Shaping a nanobody against a phage tail assembly protein

A phenylalanine sits on a helix of the target, a phage tail assembly protein from Zoogloea, with an aspartate as its next neighbour. No binding measurements enter this account; every structure and outcome is computed.

The target, possibly one domain of the protein: MTATTNTTAGKAGSLTTVELDHPITRGETEIRSVQIRKPKAGDLRGVSLSDLFDMKADTVMAVLPRVSTPTLAPHEINQLEVADLFKFSVRLVAVLLPAEAQQEVTQLGLN

The starting nanobody: DVQLVESGGGLVQPGGSLRLSCAASESIISSIYLAWYRQGPGEQRELVAVIFGQTNTLYADSVKGRFTISRDNAKNMVYLLMSNLRPEDTAVYYCNRLAGEPWGQGTQVTVSS

Predicted complex (target, then binder):
Amino acid sequence: MTATTNTTAGKAGSLTTVELDHPITRGETEIRSVQIRKPKAGDLRGVSLSDLFDMKADTVMAVLPRVSTPTLAPHEINQLEVADLFKFSVRLVAVLLPAEAQQEVTQLGLN
Amino acid sequence: DVQLVESGGGLVQPGGSLRLSCAASESIISSIYLAWYRQGPGEQRELVAVIFGQTNTLYADSVKGRFTISRDNAKNMVYLLMSNLRPEDTAVYYCNRLAGEPWGQGTQVTVSS
């Protein structure tokens, strides 16, 4: 069973979306999923690319407000359950890969 | 372009260990995703292990817990430490950047009693 499942055209949105195990409450609404876009150089100001690829928490938490939709506030990020922060970390590293490499990595477990 | 040369393969019995080496022709300090692939007899080349940045790693399910990818920037080396080897690990092993080209000759690993 070869899963020939991942094409850039068919799965781009799902590769950029994090579904939260513990939704963020924002007044009378809840954020249940967050889209992560590919960072541009300005989004990485003040952070180390090496630290980001090592998924250091301080670095991931600094970048998240810059690339998340809806935009997550620092206090919301500080209250994330660790499992959800890990999901963001993995997704953030994945979107930094070239598109063809994202397909290869998806086969390893980011589907 | 960066030339990557694999070595360290050989014949080993099941349960054995090998460490594969990948020597780069240029500095790899700026290479932020380095990987090992393998191609078994009659199979397509498959991604086995990736190192992102300096320490973050991801592995194919078939090798988790048995294989370890690492890098040494000072020596321009990437390593794959393989333990508890099984006959199905028999393959030519290649290193490259993710989605990189060209491919080296690879190094043959044969696991047989």
């Amino acid at each position: 069973m070869t899963a020939t499942t991942n094409t850039t055209a068919g799965k781009a949105g799902s590769l950029t979306t994090v579904e939260l195990d513990h939704p963020i409450t924002r007044g009378e609404t809840e954020i249940r999923s967050v889209q992560i876009r590919k960072p541009k150089a300005g989004d990485l100001r003040g952070v180390s690319l090496s630290d980001l690829f090592d998924m250091k928490a301080d670095t991931v938490m600094a970048v998240l407000p810059r690339v998340s939709t809806p935009t997550l506030a620092p206090h919301e990020i500080n209250q994330l359950e660790v499992a959800d922060l890990f999901k963001f970390s993995v997704r953030l590293v994945a979107v930094l890969l070239p598109a063809e490499a994202q397909q290869e990595v998806t086969q390893l477990g980011l589907n | 372009d960066v030339q990557l040369v694999e070595s360290g393969g050989g014949l080993v019995q099941p349960g054995g260990s090998l460490r594969l080496s990948c020597a780069a022709s240029e500095s790899i300090i700026s290479s932020i995703y380095l990987a090992w692939y393998r191609q078994g007899p009659g199979e397509q080349r498959e991604l086995v292990a990736v190192i992102f940045g300096q320490t973050n790693t991801l592995y194919a399910d078939s090798v988790k817990g048995r294989f370890t990818i690492s890098r040494d920037n000072a020596k321009n080396m990437v390593y794959l430490l393989m333990s508890n080897l099984r006959p199905e690990d028999t393959a030519v092993y290649y290193c490259n950047r993710l989605a990189g080209e060209p491919w080296g000759q690879g190094t043959q690993v044969t696991v047989s009693s």

Numbering runs sequentially along each chain, without an antibody scheme, and residues belong to the binder unless marked as the target's. Each variant is built on the best design so far, called the working design, and compared with it. The starting nanobody has no dependable modelled position on the target.

Problem: Is Phe52 to Leu, in the CDR2 loop, bad news for predicted binding?

Solution: No, predicted binding rises, and this becomes the working design. The binder now finds a position, with Leu52 lightly brushing target Phe53, Asp54, Val93, Leu97 and Val105. Leucine may fit this mostly greasy patch more easily than a rigid ring.

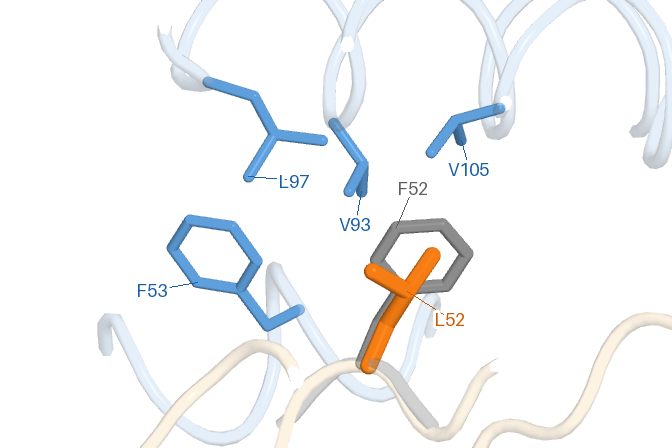
Phe52 to Leu near target Phe53, Val93, Leu97 and Val105, with the old side chain gray, the new one orange and target residues blue. In every panel, a dashed line is a polar contact in that particular model; the discussion ignores those that don't recur across predictions.

Problem: What does Gly53 to Asp, in CDR2, do to predicted affinity?

Solution: It lowers it sharply, and the swap is dropped. Gly53 grazes target Phe53 and Asp54, whereas the variant has no reliable placement. Crowding could be responsible, as could repulsion from target Asp54.

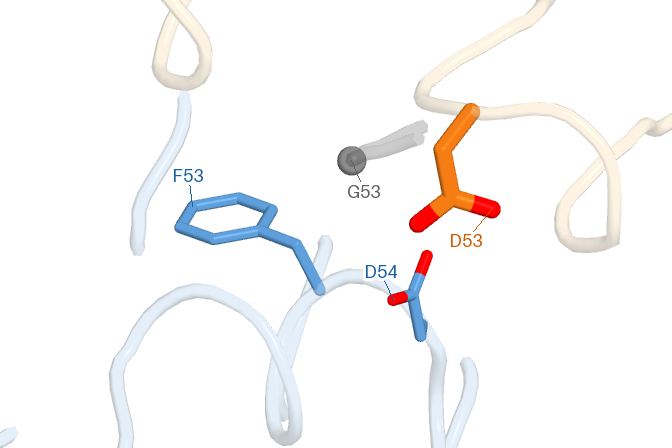
Gly53 to Asp, laid onto the earlier pose beside target Phe53 and Asp54.

Problem: Do Asn56 to Arg in CDR2 and Ala99 to Arg in CDR3 together strengthen modelled binding?

Solution: Yes, modelled binding strengthens, and both swaps are kept. Like the asparagine, Arg56 rests against target Asp54 and Met55, but its hydrogen bond goes to the backbone of target Asp54 instead of Phe53. Neither residue at 99 makes a steady contact here. Positive charge may suit the acidic neighbourhood, though neither swap can be credited alone.

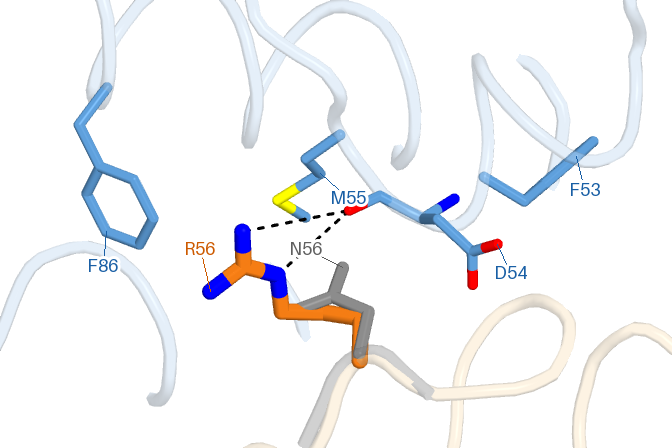
Asn56 to Arg with target Phe53, Asp54, Met55 and Phe86.

Problem: Rate Leu52 to Asp with Leu58 to Trp, both in CDR2: is the pair predicted to help, hurt or be neutral?

Solution: It hurts badly in the prediction and is discarded. In the working design, Leu52 lies against target Leu97, and Leu58 against target Leu108 and Gly109. The variant finds no convincing position. Either a charge in a greasy patch or an oversized ring could be to blame.

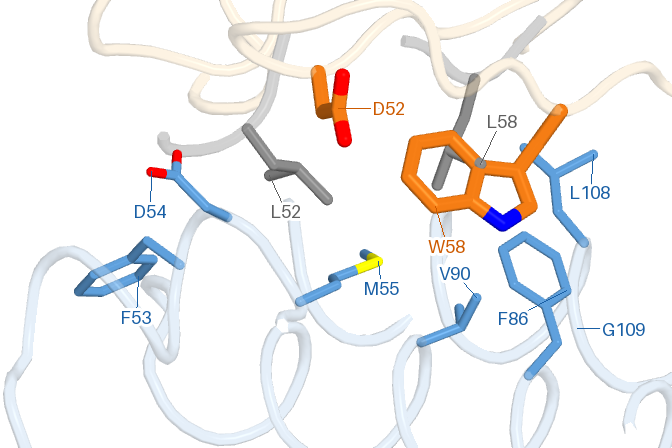
Leu52 to Asp and Leu58 to Trp with target Phe53, Met55, Leu108 and Gly109.

Problem: Is Ile32 to Val, in CDR1, bad news for expected binding?

Solution: No, expected binding stays about the same, and the working design keeps isoleucine. Both side chains lean on target Phe53, so the shorter one apparently suffices for that contact. Elsewhere, Leu98 loses touch with target Ala101.

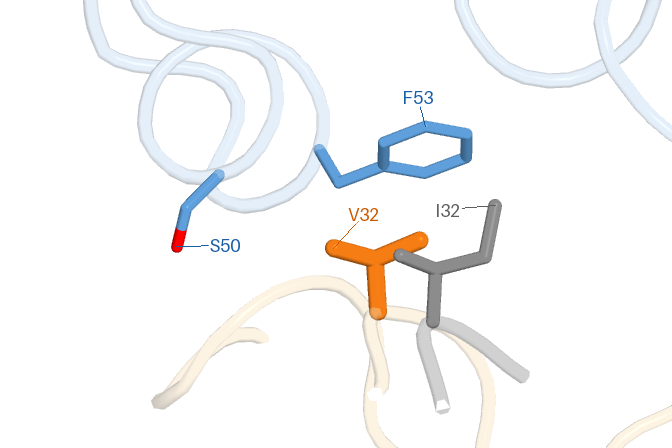
Ile32 to Val beside target Ser50 and Phe53.

Problem: What does Ile32 to Leu do to computed affinity?

Solution: It raises it, and Leu32 is carried forward. Leucine holds on to target Phe53 and also reaches target Leu49, probably because it branches farther from the backbone. Leu52 moves from target Leu97 to Phe53, and the backbone of Arg56 gains a hydrogen bond to target Asp54.

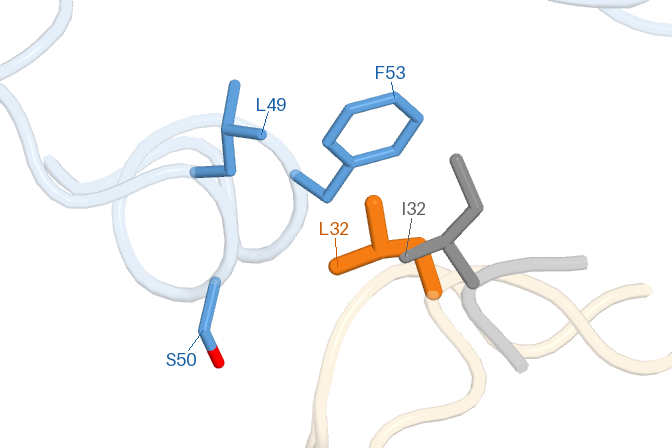
Ile32 to Leu with target Leu49, Ser50 and Phe53.

Problem: Do Arg56 to Leu and Tyr59 to Ile, both in CDR2, strengthen predicted binding?

Solution: No, predicted binding gets much weaker, and neither is kept. Leu56 retains target Met55 but loses the arginine's hydrogen bonds and packing with target Asp54. Tyr59 only skims target Leu108 and Asn111, while Ile59 rests on Asn111 and bonds backbone to backbone with target Gly109.

Leu58, Gly65 and Phe67 also gain contacts at the target's tail, while Leu52 leaves target Phe53 and Leu98 leaves target Ala101. The new contacts seem a poor trade for the old, although the effects of the swaps cannot be separated.

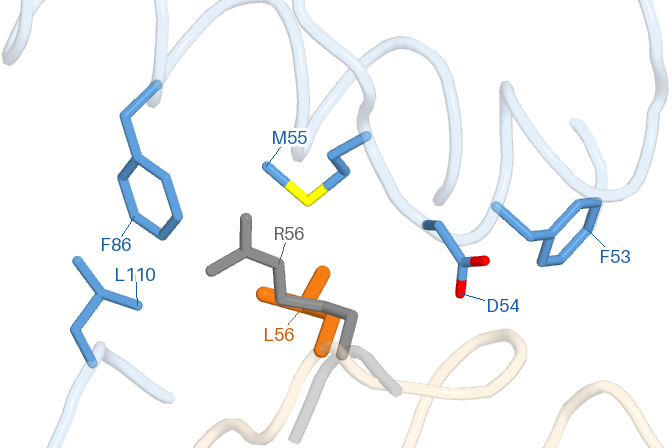
Arg56 to Leu with target Phe53, Asp54, Met55 and Leu110.

Problem: Rate Gln54 to Glu, in CDR2: does it help modelled binding, hurt it or leave it alone?

Solution: It helps modelled binding and joins the working design. Both residues hydrogen-bond to target Asp54 through their backbone. That unchanged contact does not explain the gain.

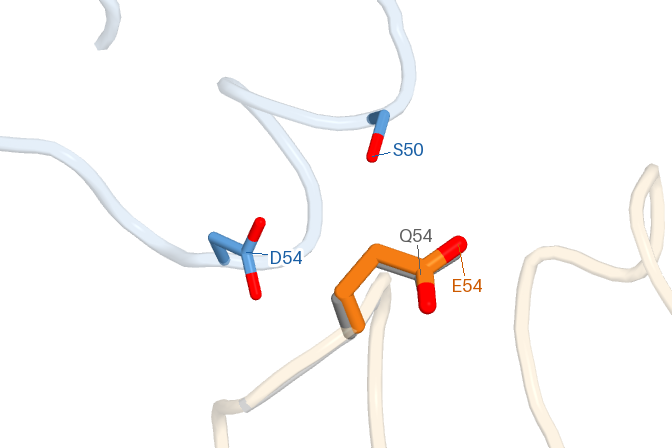
Gln54 to Glu beside target Ser50 and Asp54.

Problem: Is Leu52 to Gly with Leu58 to Val bad news for computed binding?

Solution: Yes, computed binding suffers greatly, so both leucines stay. Leu52 now nestles against target Phe53 and Val93, and Leu58 against target Leu108 and Gly109. With both shortened, the binder has no settled position, plausibly because too much hydrophobic surface is gone.

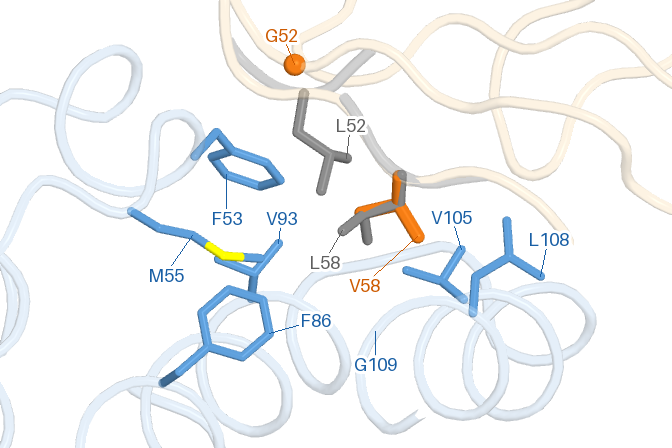
Leu52 to Gly and Leu58 to Val, laid onto the earlier pose near target Phe53, Val93, Leu108 and Gly109.

Problem: What does Leu58 to Ile alone do to predicted affinity?

Solution: It lowers it steeply, and Leu58 remains. The fit against target Leu108 and Gly109 gives way to an uncertain placement of the whole binder. Isoleucine matches leucine in size and greasiness, which suggests that shape matters here.

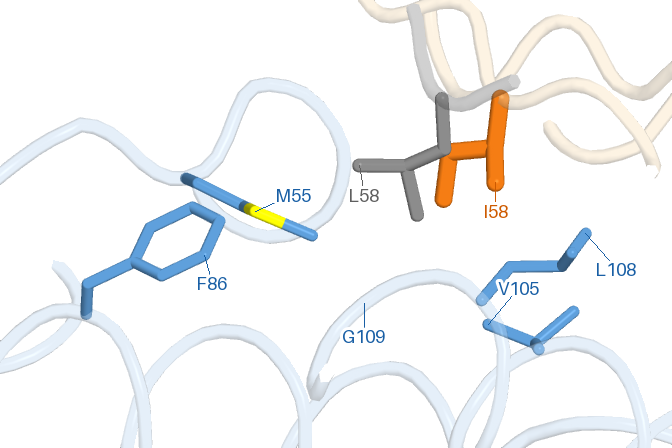
Leu58 to Ile, laid onto the earlier pose near target Met55, Leu108 and Gly109.

Problem: Does Gly53 to Phe strengthen expected binding?

Solution: No, expected binding is far weaker, and glycine stays. Gly53 only grazes target Ser50, Phe53 and Asp54. The new ring presses on target Leu49, Ser50 and Phe53, but the binder shifts. Leu32 loses target Leu49, Tyr37 loses target Glu104, Tyr33 trades target Phe53 for Ala101 and Val105, and Leu52 picks up target Leu97. The ring seems to make room by displacing its neighbours.

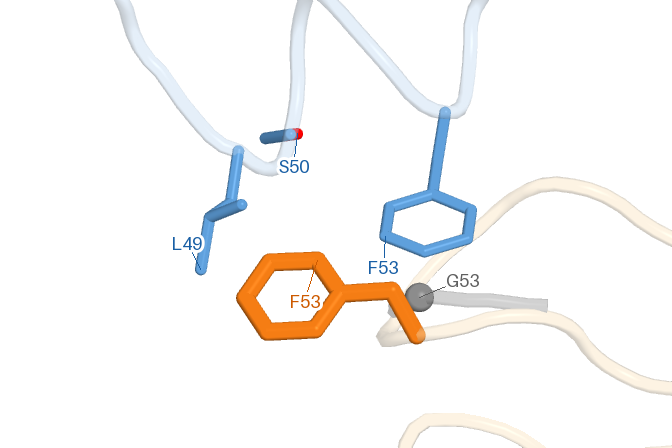
Gly53 to Phe near target Leu49, Ser50 and Phe53, with the old binder laid onto the new pose.

Problem: Rate Arg99 to Tyr: is it predicted to be helpful, harmful or neutral?

Solution: It is very harmful in the prediction and is set aside. In the current working design, Arg99 lies along target Glu100 and Glu104 and forms a salt bridge with Glu104. Tyrosine holds no steady contact, probably for want of a positive charge. Leu98 gains target Pro98, but Tyr33 loses target Phe53 and Pro98, and Tyr37 loses target Glu104.

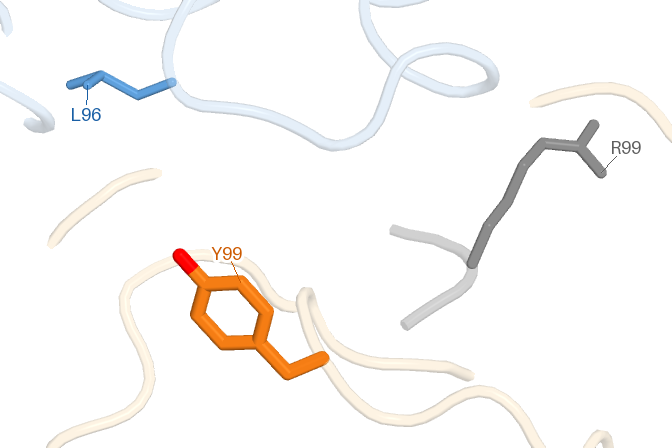
Arg99 to Tyr with target Leu96, the old binder laid onto the new pose.

Problem: Is Val50 to His with Thr55 to Ile, both in CDR2, bad news for modelled binding?

Solution: Yes, modelled binding falls a long way, and both are dropped. Val50 just brushes target Leu108, while Thr55 hydrogen-bonds to target Asp54 through its backbone and side chain. The variant cannot be placed reliably. Isoleucine lacks threonine's hydroxyl and histidine may crowd a greasy spot, so either could be the cause.

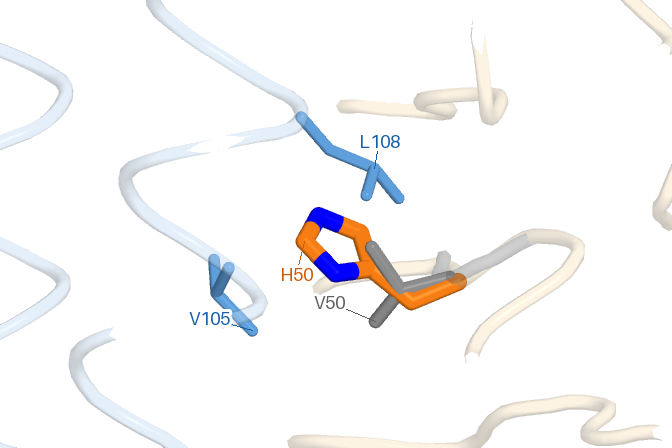
Val50 to His, laid onto the earlier pose near target Val105 and Leu108.

Problem: What does Gly53 to Val do to expected affinity?

Solution: It lowers it greatly, and the swap is not kept. Glycine's light touch on target Ser50, Phe53 and Asp54 is replaced by no dependable position at all. Acidic, aromatic and now small branched side chains all fare poorly, suggesting tight space or a backbone shape that needs glycine.

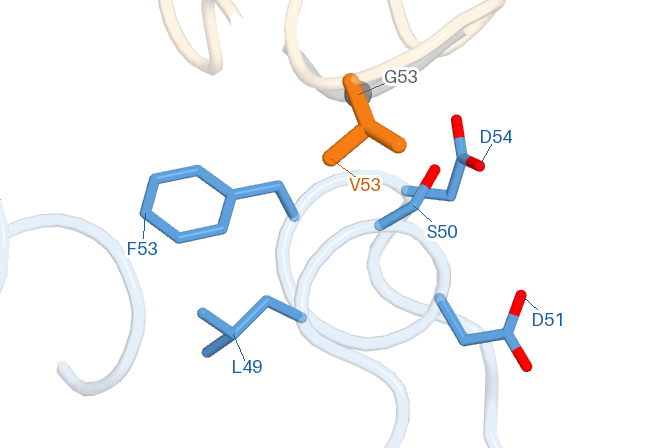
Gly53 to Val, laid onto the earlier pose near target Ser50, Phe53 and Asp54.

Problem: Does Leu32 to Gly strengthen computed binding?

Solution: No, computed binding gets much weaker, so Leu32 stays. Glycine gives up target Leu49 and scarcely reaches target Phe53. Tyr37 also loses target Glu104, Leu47 loses target Val105, and Arg56 loses its bond to the backbone of target Asp54. A hydrophobic side chain here appears to steady the wider interface.

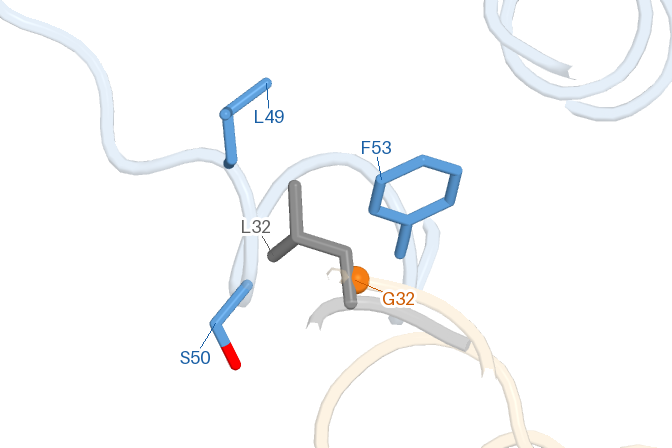
Leu32 to Gly with target Leu49, Ser50 and Phe53.

Problem: Rate Leu58 to Arg for predicted binding: helps, hurts or neutral?

Solution: It hurts predicted binding severely and is discarded. Leucine's contact with target Leu108 and Gly109 goes, along with any trustworthy placement. A long, charged side chain probably suits this nonpolar spot poorly.

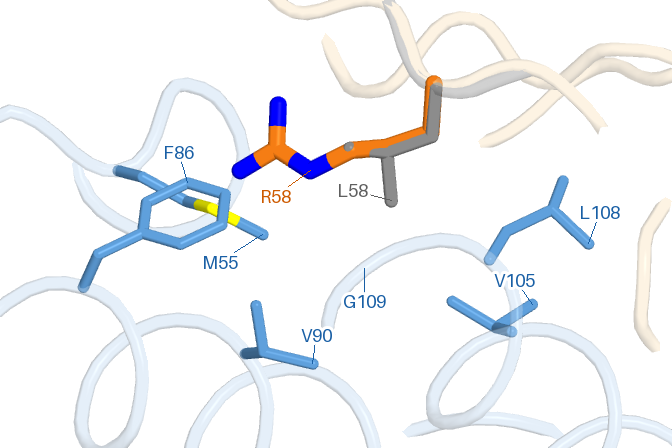
Leu58 to Arg, laid onto the earlier pose near target Met55, Phe86, Leu108 and Gly109.

Problem: Is Arg99 to Phe bad news for expected binding?

Solution: Yes, expected binding suffers heavily, and arginine remains. Without Arg99 against target Glu100 and Glu104, the binder finds no firm position. As with tyrosine, an uncharged ring cannot replace the salt bridge, which likely accounts for the loss.

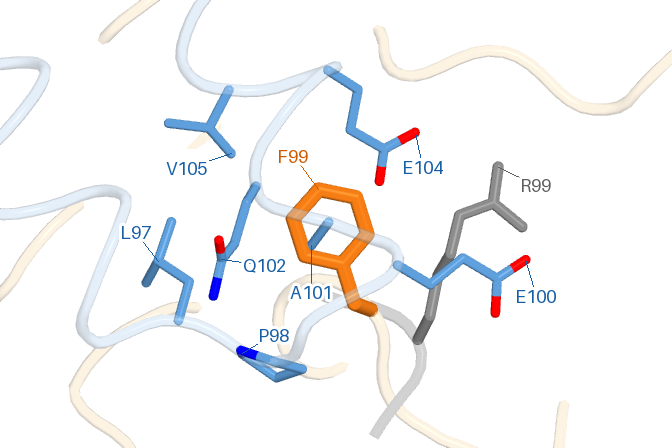
Arg99 to Phe, laid onto the earlier pose near target Glu100, Ala101 and Glu104.

The best design overall carries Ile32 to Leu, Phe52 to Leu, Gln54 to Glu, Asn56 to Arg and Ala99 to Arg. It is predicted to bind far better than the start, with a confidently modelled interface.

Its sequence: DVQLVESGGGLVQPGGSLRLSCAASESIISSLYLAWYRQGPGEQRELVAVILGETRTLYADSVKGRFTISRDNAKNMVYLLMSNLRPEDTAVYYCNRLRGEPWGQGTQVTVSS

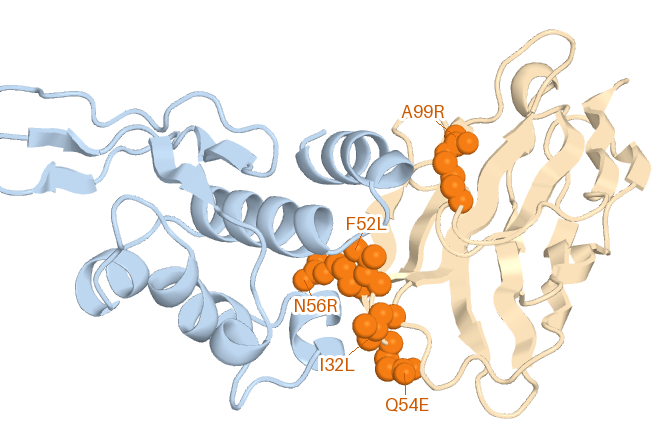
The final complex, target pale blue and binder pale orange, with side chains that differ from the start as orange spheres.

The predictions favor hydrophobic cover around target Phe53, supplied by Leu32, Tyr33 and Leu52. They also favor leucine at 58, against target Leu108 and Gly109. Leu47 and Leu98 extend the greasy surface over target Val105, though neither is varied here.

On the polar side, the predictions favor Glu54, Thr55 and Arg56 hydrogen-bonding to target Asp54, and a positive Arg99 paired with target Glu104, which Tyr37 also hydrogen-bonds. They argue against adding a side chain at 53, removing the one at 32, putting isoleucine or arginine at 58, or placing an aromatic ring at 99.